A nanobody interface with the phosphonate metabolism protein PhnH

The target is PhnH from an unclassified Synechococcus: MSKAYGPTPGLAEKQSQQVFRALVRALSYPGRLESFPARSLRQAFRLIGLTLVDGNVGVWAPSWLLSDLRGQDPRPVALEAADFVFAEQLESLPAGPDSLLALKRGTHLEPEAGATLILGAPLGRGSPVLLRGPGIAGEIQLAVGLPSLFWQLRSQILAYPLGVDILLTDGPQVVGLPRSVEVGGWAMS

The starting binder is a nanobody of 119 residues: QVQLQESGGGLVQAGGSLRLSCAASGFTVSTYSMGWYRQAPGKEREFVAMISSRGTTAYADSVKGRFTISRDNAKNTVYLQMNSLKPEDTAVYYCARLPGFPPSDRSYWGQGTQVTVSS

Predicted starting complex, target first:
């Protein structure tokens, strides 16, 4: 009945184009909140998974998402081996925020082998951080509902060009945090 | 030997104003991101306002339009102008030096100054 990425053929094609454009913008303009054609976090995960996951990549994801992506021939793997990691919130990861330390960061020979983390988080509210880097004019602020420990751990796993790219979503919005972006202005207690 | 000294707190009626000051020593405030945080009894410390070394400002939603962060580089001092104060603004207010770019290894905190807003 349904295809791997969507409901009806016409609607799925329109949503697929919207998903692709949103992901391109999020990767091209880091830290900018982009509209996403999903009304819930799980729908956003499904749409992102249909776009990014196939049999050639390792994935770590909730069982409901792996089931929904079965037409994509997903290859479930351990967290340390995953190319794509889907977590509905930080606490969904096996060691919570500390799971960031286990993600693939790539190698100097293949820096692109680092993981991409797709993480559920409140967007547009929460403690702001400051962003600088490629794709950002000067300096911008981003408000997300993530704890300071997340930002601290992210800064620890980055050694450009090695690191992890992160896509944050609350369902209706997505924002990209590629490894090339520096984040400051967060405080540890 | 980084030190931050807050002042300017006190008791004020709702609708009133206060200006908090954070005098810094051991570093130059204009080269860092500086922030104000607050903690009410029984609550976690929460973000209030921030000013980056480049002058970018950010505010918690609960204080936007009422509070203004600024700095005076000649006095090496950061300010928080608080207008239209509400009882919900009652807290100990802390000044902080925040990680910058590239991110530094820790935050530094002042001792705090009490703000009490009576109805």
């Amino acid at each position: 009945m349904s295809k791997a990425y969507g409901p009806t053929p016409g609607l799925a094609e329109k949503q697929s184009q919207q998903v692709f454009r949103a992901l391109v913008r999020a990767l091209s303009y880091p830290g900018r909140l982009e509209s996403f054609p999903a009304r819930s976090l799980r729908q956003a995960f499904r749409l992102i998974g249909l776009t990014l996951v196939d049999g050639n990549v390792g994935v770590w994801a909730p069982s409901w998402l792996l089931s929904d992506l079965r037409g994509q021939d997903p290859r479930p793997v351990a967290l340390e081996a995953a190319d794509f990691v889907f977590a509905e919130q930080l606490e969904s990861l096996p060691a919570g925020p500390d799971s960031l330390l286990a993600l693939k960061r790539g190698t100097h020979l293949e820096p692109e082998a680092g993981a991409t983390l797709i993480l559920g988080a409140p967007l547009g509210r929460g403690s702001p951080v400051l962003l600088r880097g490629p794709g950002i004019a000067g300096e911008i602020q981003l408000a997300v509902g993530l704890p300071s420990l997340f930002w601290q751990l992210r800064s620890q796993i980055l050694a450009y060009p090695l690191g992890v790219d992160i896509l944050l979503t609350d369902g209706p919005q997505v924002v990209g945090l590629p490894r090339s972006v520096e984040v400051g202005g967060w405080a540890m207690s | 030997q980084v030190q931050l000294q807050e002042s300017g707190g006190g008791l004020v009626q709702a609708g009133g104003s206060l200006r908090l000051s954070c005098a810094a020593s051991g570093f130059t405030v204009s080269t860092y991101s500086m922030g104000w945080y607050r903690q009410a009894p029984g609550k976690e410390r929460e973000f209030v306002a921030m000013i980056s070394s480049r002058g970018t400002t950010a505010y918690a939603d609960s204080v936007k339009g009422r509070f203004t962060i600024s700095r005076d580089n000649a006095k090496n001092t950061v300010y928080l102008q608080m207008n239209s104060l509400k009882p919900e603004d009652t807290a100990v207010y802390y000044c902080a030096r925040l990680p910058g770019f590239p991110p530094s290894d820790r935050s530094y905190w002042g001792q705090g100054t009490q703000v009490t807003v009576s109805s």

Numbering runs sequentially along each chain and follows no antibody scheme. The structures and binding outcomes described here are computational estimates, and none has been measured.

The site centres on two stretches of the target, Pro128 to Arg132 and Glu182 to Met188, with Glu139 nearby. It offers nonpolar side chains, charged groups and the accessible backbone of Gly184 and Gly185. In the starting design, the binder's second complementarity-determining loop, CDR2, meets the first stretch and Glu139. CDR3 follows the second stretch and reaches across to the first, while framework aromatics rest against target Pro128 and Ala187. Each variant carries mutations in the binder and is ranked against the running best from which it is made.

1. Following mutation of leucine 98 to arginine and glycine 100 to arginine, predicted affinity decreases relative to the starting design. In CDR3, Leu98 lies against target Gly185 and Ala187, while Gly100 only grazes target Val183 and Gly184. The variant cannot be placed reliably, so its contacts are unknown. Long cationic side chains may suit this uncharged patch poorly, but the effects of the two mutations cannot be separated.

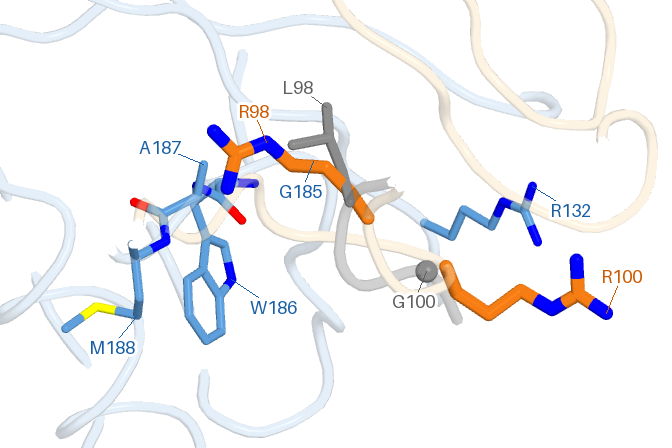
Leucine 98 to arginine and glycine 100 to arginine are laid onto the earlier pose, with old side chains gray, new ones orange, and target Arg132 and Gly185 to Met188 blue. Only one of the repeated predictions is pictured each time, with dashes for its possible hydrogen bonds; only those that persist from model to model count as bonds in the text.

2. The predicted effect on affinity of glycine 100 to tyrosine alone is detrimental. A large ring replaces a residue that scarcely meets the target, and no dependable bound structure emerges. The ring may be hard to accommodate at this point in CDR3, although the sparse original contacts do not establish a cause.

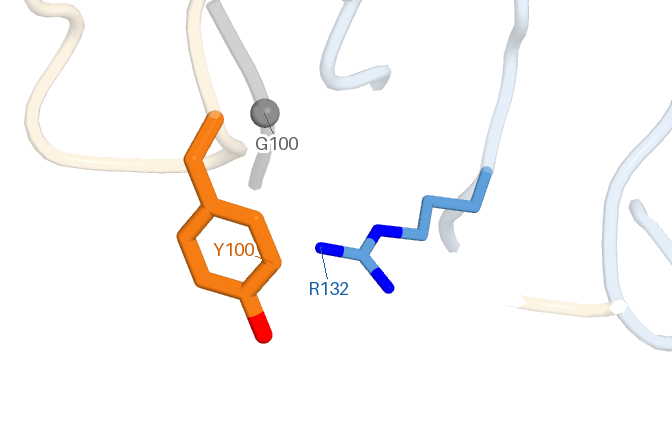
Glycine 100 to tyrosine is shown with target Arg132.

3. Mutating phenylalanine 101 to glutamine is expected to lower binding. From CDR3, Phe101 spans both stretches of the site, contacting target Leu130 to Arg132 and Glu182 to Gly184. The variant's position is uncertain, but a flexible polar amide is probably a poor substitute for a flat hydrophobic face lying across these strands. The starting design remains the running best.

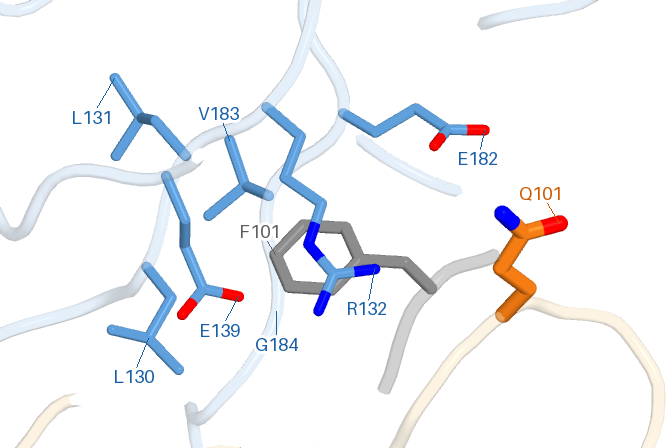
Phenylalanine 101 to glutamine is laid onto the earlier pose among target Leu130 to Arg132, Glu139 and Glu182 to Gly184.

4. If we mutate proline 102 to glycine, we see tighter predicted binding. Pro102 in CDR3 just brushes target Glu182, and the glycine makes no consistent contact. Elsewhere, binder Ser52 gains packing against target Leu130, while binder Met50 loses touch with target Gly185. These shifts do not readily explain the gain, though removing proline's backbone constraint may let the loop settle more favorably. Gly102 is carried forward.

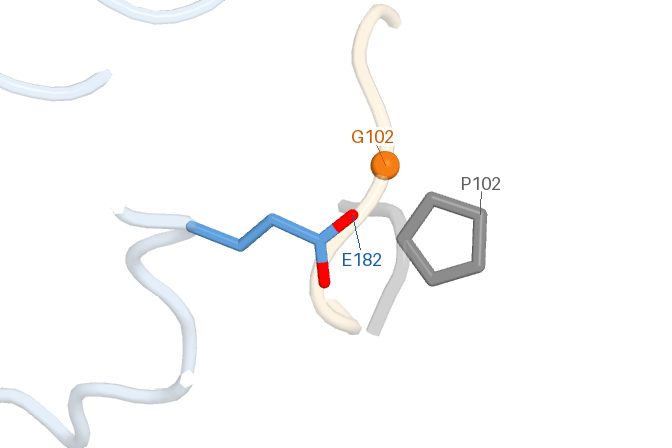
Proline 102 to glycine is shown beside target Glu182.

5. Following mutation of arginine 54 to aspartate and leucine 98 to aspartate, computed affinity falls far below that of the running best. Arg54 in CDR2 lies against target Glu139 and Arg132, despite sharing the latter's charge, and binder Leu98 covers target Gly185 and Ala187. No reliable complex is obtained. Burying a carboxylate in place of leucine could outweigh any relief of repulsion at position 54, but neither mutation is tested alone.

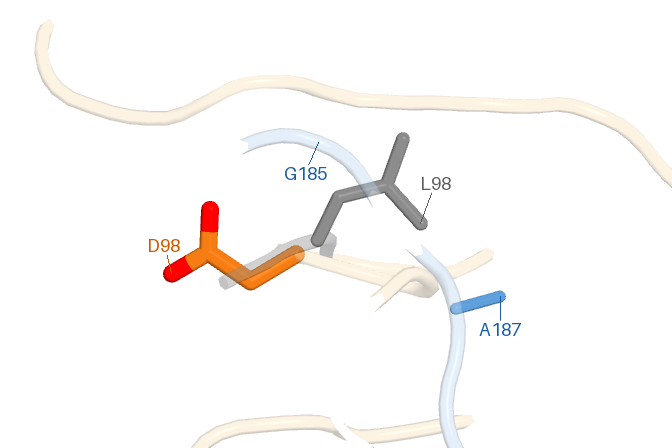
Leucine 98 to aspartate is laid onto the earlier pose beside target Gly185 and Ala187.

6. The modelled effect on affinity of threonine 56 to arginine is strongly detrimental. Thr56 in CDR2 forms a hydrogen bond with target Glu139. Arginine offers a complementary charge, yet the variant has no well-defined binding position. A short hydroxyl side chain probably meets the carboxylate at a distance that leaves too little room for arginine.

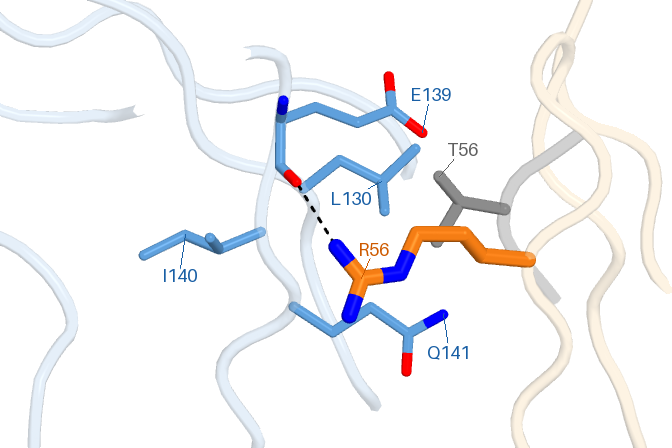
Threonine 56 to arginine is shown with target Leu130, Glu139, Ile140 and Gln141.

7. Mutating proline 99 to aspartate is predicted to lower binding greatly. Pro99 in CDR3 rests against target Trp186 and shares a main-chain hydrogen bond with target Gly185. The new contacts cannot be assigned with confidence. Proline plausibly supplies both a nonpolar surface for the indole and a backbone shape suited to the bond, which a flexible, charged residue would struggle to reproduce.

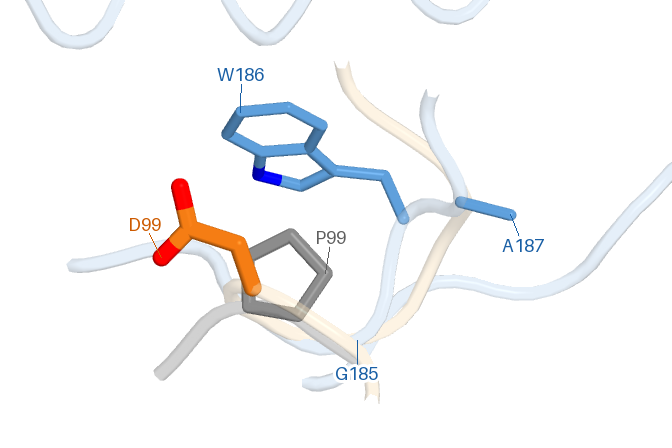
Proline 99 to aspartate is laid onto the earlier pose with target Gly185, Trp186 and Ala187.

8. If we mutate serine 33 to isoleucine, we see much tighter computed binding. Ser33 in CDR1 hardly reaches target Leu130, whereas isoleucine packs against Leu130, Gly184 and Gly185. Binder Met50 regains target Gly185 and binder Arg54 forms a salt bridge with target Glu139, although binder Ser52 loses its contact with Leu130. The branched hydrocarbon appears to fill space above the target's glycines that serine leaves empty. This variant becomes the running best.

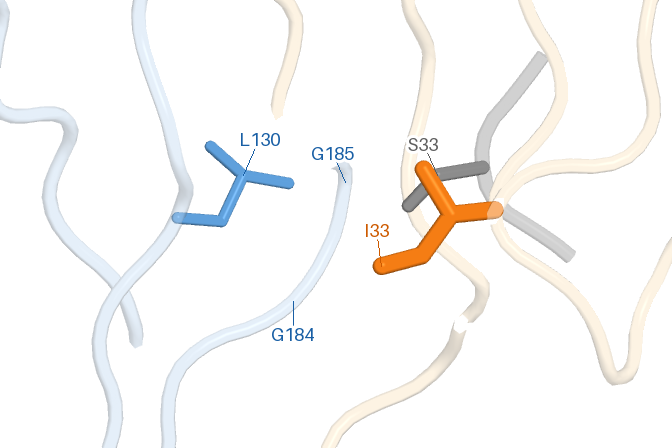
Serine 33 to isoleucine is shown with target Leu130, Gly184 and Gly185.

9. Following mutation of isoleucine 33 to tryptophan, predicted affinity decreases sharply. Isoleucine's fit against target Leu130, Gly184 and Gly185 gives way to an uncertain arrangement. Together with the serine result, this suggests a space of limited size, which isoleucine fills and a rigid indole overfills. Ile33 stays.

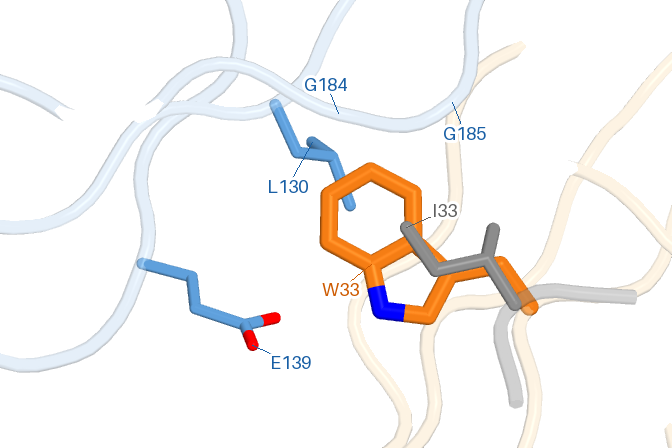
Isoleucine 33 to tryptophan is shown with target Leu130, Glu139, Gly184 and Gly185.

10. For methionine 50 to tryptophan, essentially no effect on affinity is expected. Both side chains at this CDR2 position contact target Pro128, Val129 and Leu130. Tryptophan exchanges target Gly185 for Gln141 and adds a hydrogen bond to the Pro128 backbone. Meanwhile, target Glu139 loses its salt bridge with binder Arg54 and its packing with binder Phe101. Gains and losses seem to cancel, and the running best keeps Met50.

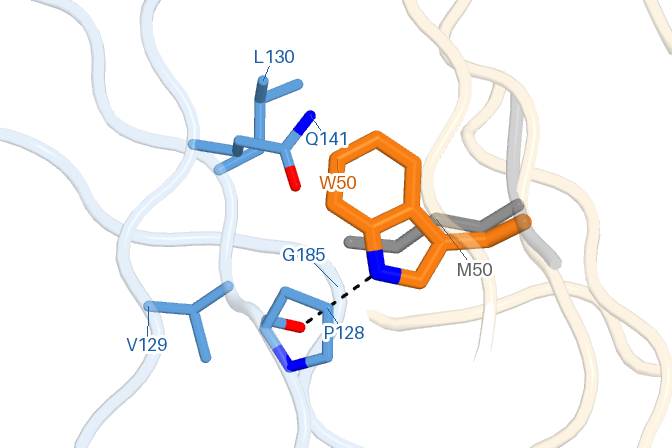
Methionine 50 to tryptophan is shown with target Pro128, Val129, Leu130, Gln141 and Gly185.

11. Mutating glycine 100 to aspartate together with proline 103 to tyrosine is predicted to raise binding. In CDR3, Asp100 only skims target Val183 and Gly184, as glycine does. Tyr103 lightly touches target Ser155 and Trp186, where proline has no lasting contact. Between them, binder Gly102 gains a main-chain hydrogen bond with target Val183, while in CDR2 Arg54 stops packing against target Arg132. The benefit may come from a better-aligned loop backbone, though neither mutation can be credited alone. Both are carried forward.

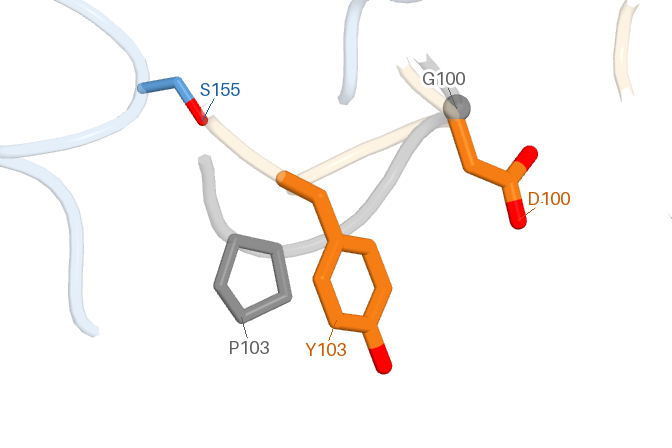
Glycine 100 to aspartate and proline 103 to tyrosine are shown with target Ser155.

12. If we mutate serine 52 to glutamate, we see much looser predicted binding. Ser52 in CDR2 forms a hydrogen bond with target Glu139. Glutamate reaches target Leu130 but replaces that bond with a close approach of negative charges, a likely source of repulsion. Packing is also lost between binder Arg54 and target Glu139, and between binder Ala58 and target Pro128.

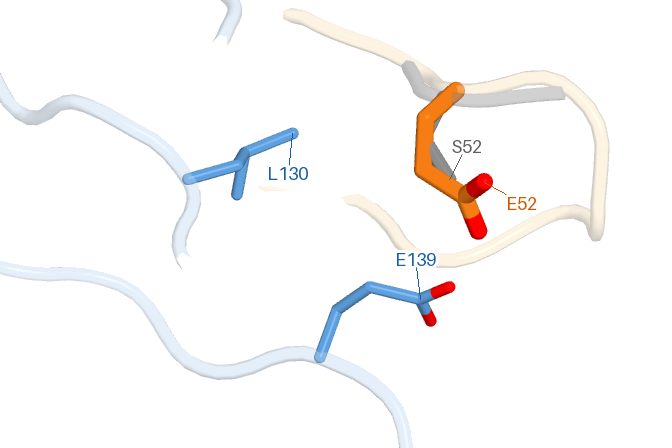
Serine 52 to glutamate is shown with target Leu130 and Glu139.

13. Following mutation of serine 107 to arginine, modelled affinity decreases relative to the running best. Ser107, late in CDR3, forms a hydrogen bond with the backbone of target Met188. Arginine instead lies against target Ala187 and Met188, and the binder's framework Trp109 loses contact with Ala187. The new packing apparently does not repay the loss of a short polar link and an aromatic contact.

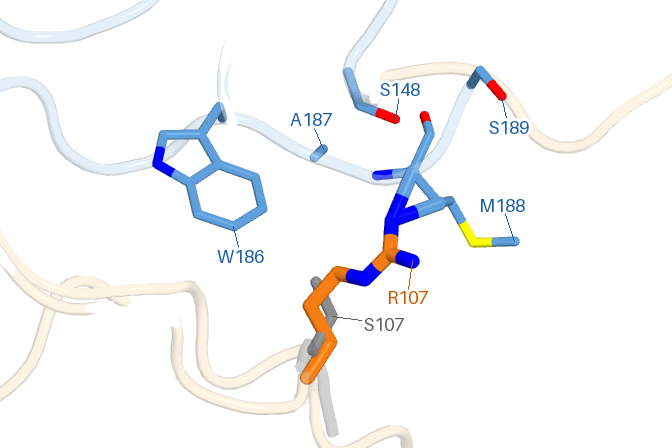
Serine 107 to arginine is shown with target Ser148 and Trp186 to Ser189.

14. The predicted effect of methionine 50 to tryptophan, now in a binder carrying Asp100 and Tyr103, is detrimental. Tryptophan again bonds to the target's Pro128 backbone and trades Gly185 for Gln141. Binder Ser53 and Arg54 gain contacts with target Arg132, and the backbone of binder Thr57 bonds to Gln141. However, target Glu139 again loses the Arg54 salt bridge and Phe101 packing, and binder Ala58 parts from Gln141. The contacts do not clearly explain why the balance differs from variant 10, but the same mutation can evidently rank differently once another loop changes.

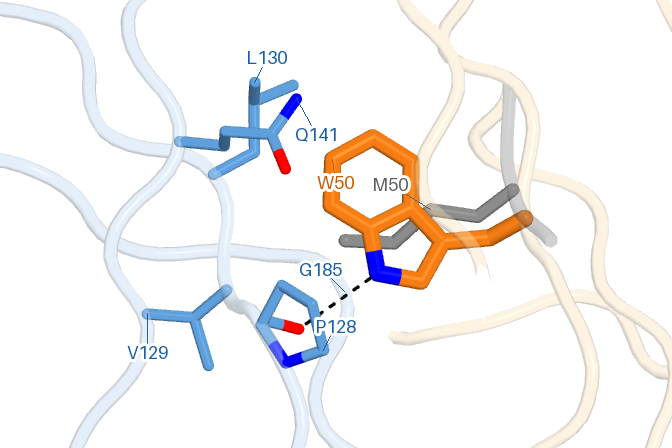
Methionine 50 to tryptophan is shown among target Pro128 to Leu130, Gln141 and Gly185.

15. Mutating serine 52 to tyrosine is expected to lower binding substantially. The ring lies against target Leu130 and Glu139 without preserving serine's hydrogen bond. Binder Phe47 gains contact with target Ser127 and binder Arg54 escapes the like charge of target Arg132, but Arg54 no longer packs against Glu139, and binder Met50 leaves target Gly185. Since neutral tyrosine and charged glutamate both fare badly, this position probably needs a small hydrogen-bond donor.

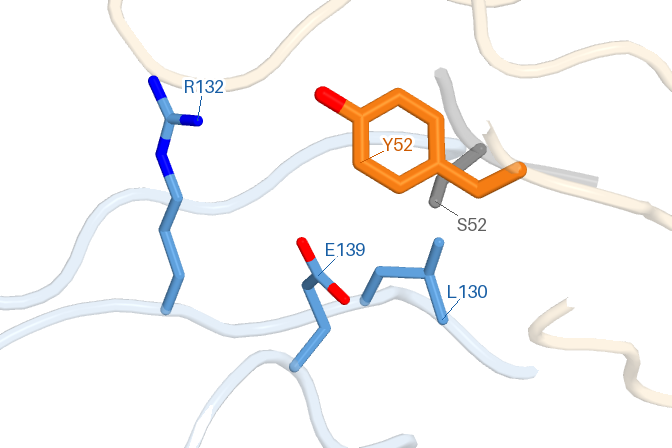
Serine 52 to tyrosine is shown with target Leu130, Arg132 and Glu139.

The best design overall is variant 11, which carries serine 33 to isoleucine, glycine 100 to aspartate, proline 102 to glycine and proline 103 to tyrosine. Its interface is modelled with confidence, and its predicted binding is far better than that of the starting design.

Its sequence is: QVQLQESGGGLVQAGGSLRLSCAASGFTVSTYIMGWYRQAPGKEREFVAMISSRGTTAYADSVKGRFTISRDNAKNTVYLQMNSLKPEDTAVYYCARLPDFGYSDRSYWGQGTQVTVSS

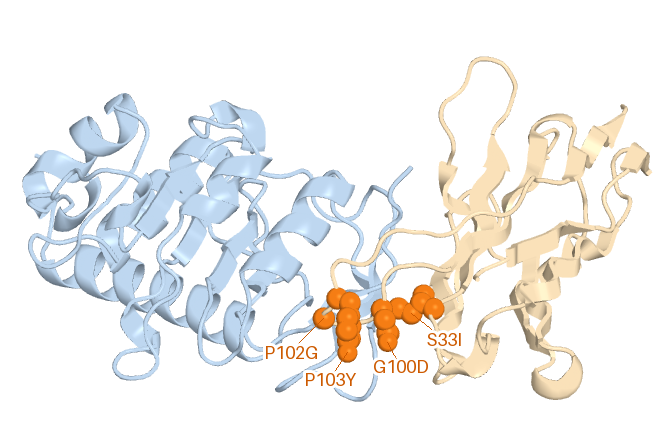
The whole final complex is shown with the target pale blue, the binder pale orange and the side chains that differ from the start as orange spheres.

Against this target, the predictions favor hydrophobic side chains of fitting size over Leu130 and the stretch from Val183 to Ala187. In the binder, this means a medium, branched residue at 33, proline at 99, phenylalanine at 101 and probably leucine at 98, which is mutated only in pairs. Methionine at 50 does at least as well as tryptophan, and framework Tyr37, Phe47 and Trp109 complete the packing.

For polar contacts, the predictions favor short hydroxyl side chains: binder Ser52 and Thr56 at target Glu139, accompanied by the Arg54 salt bridge, and binder Ser107 at the backbone of target Met188. They also favor a CDR3 that bonds through its main chain to target Val183 and Gly185, as it does with Gly102 and the pairing of Asp100 with Tyr103. The changes to avoid are large rings at binder positions 33, 52 and 100, arginine at 56 or 107, an acid facing target Glu139, and polar or charged replacements for the nonpolar contacts at 99, 101 and probably 98.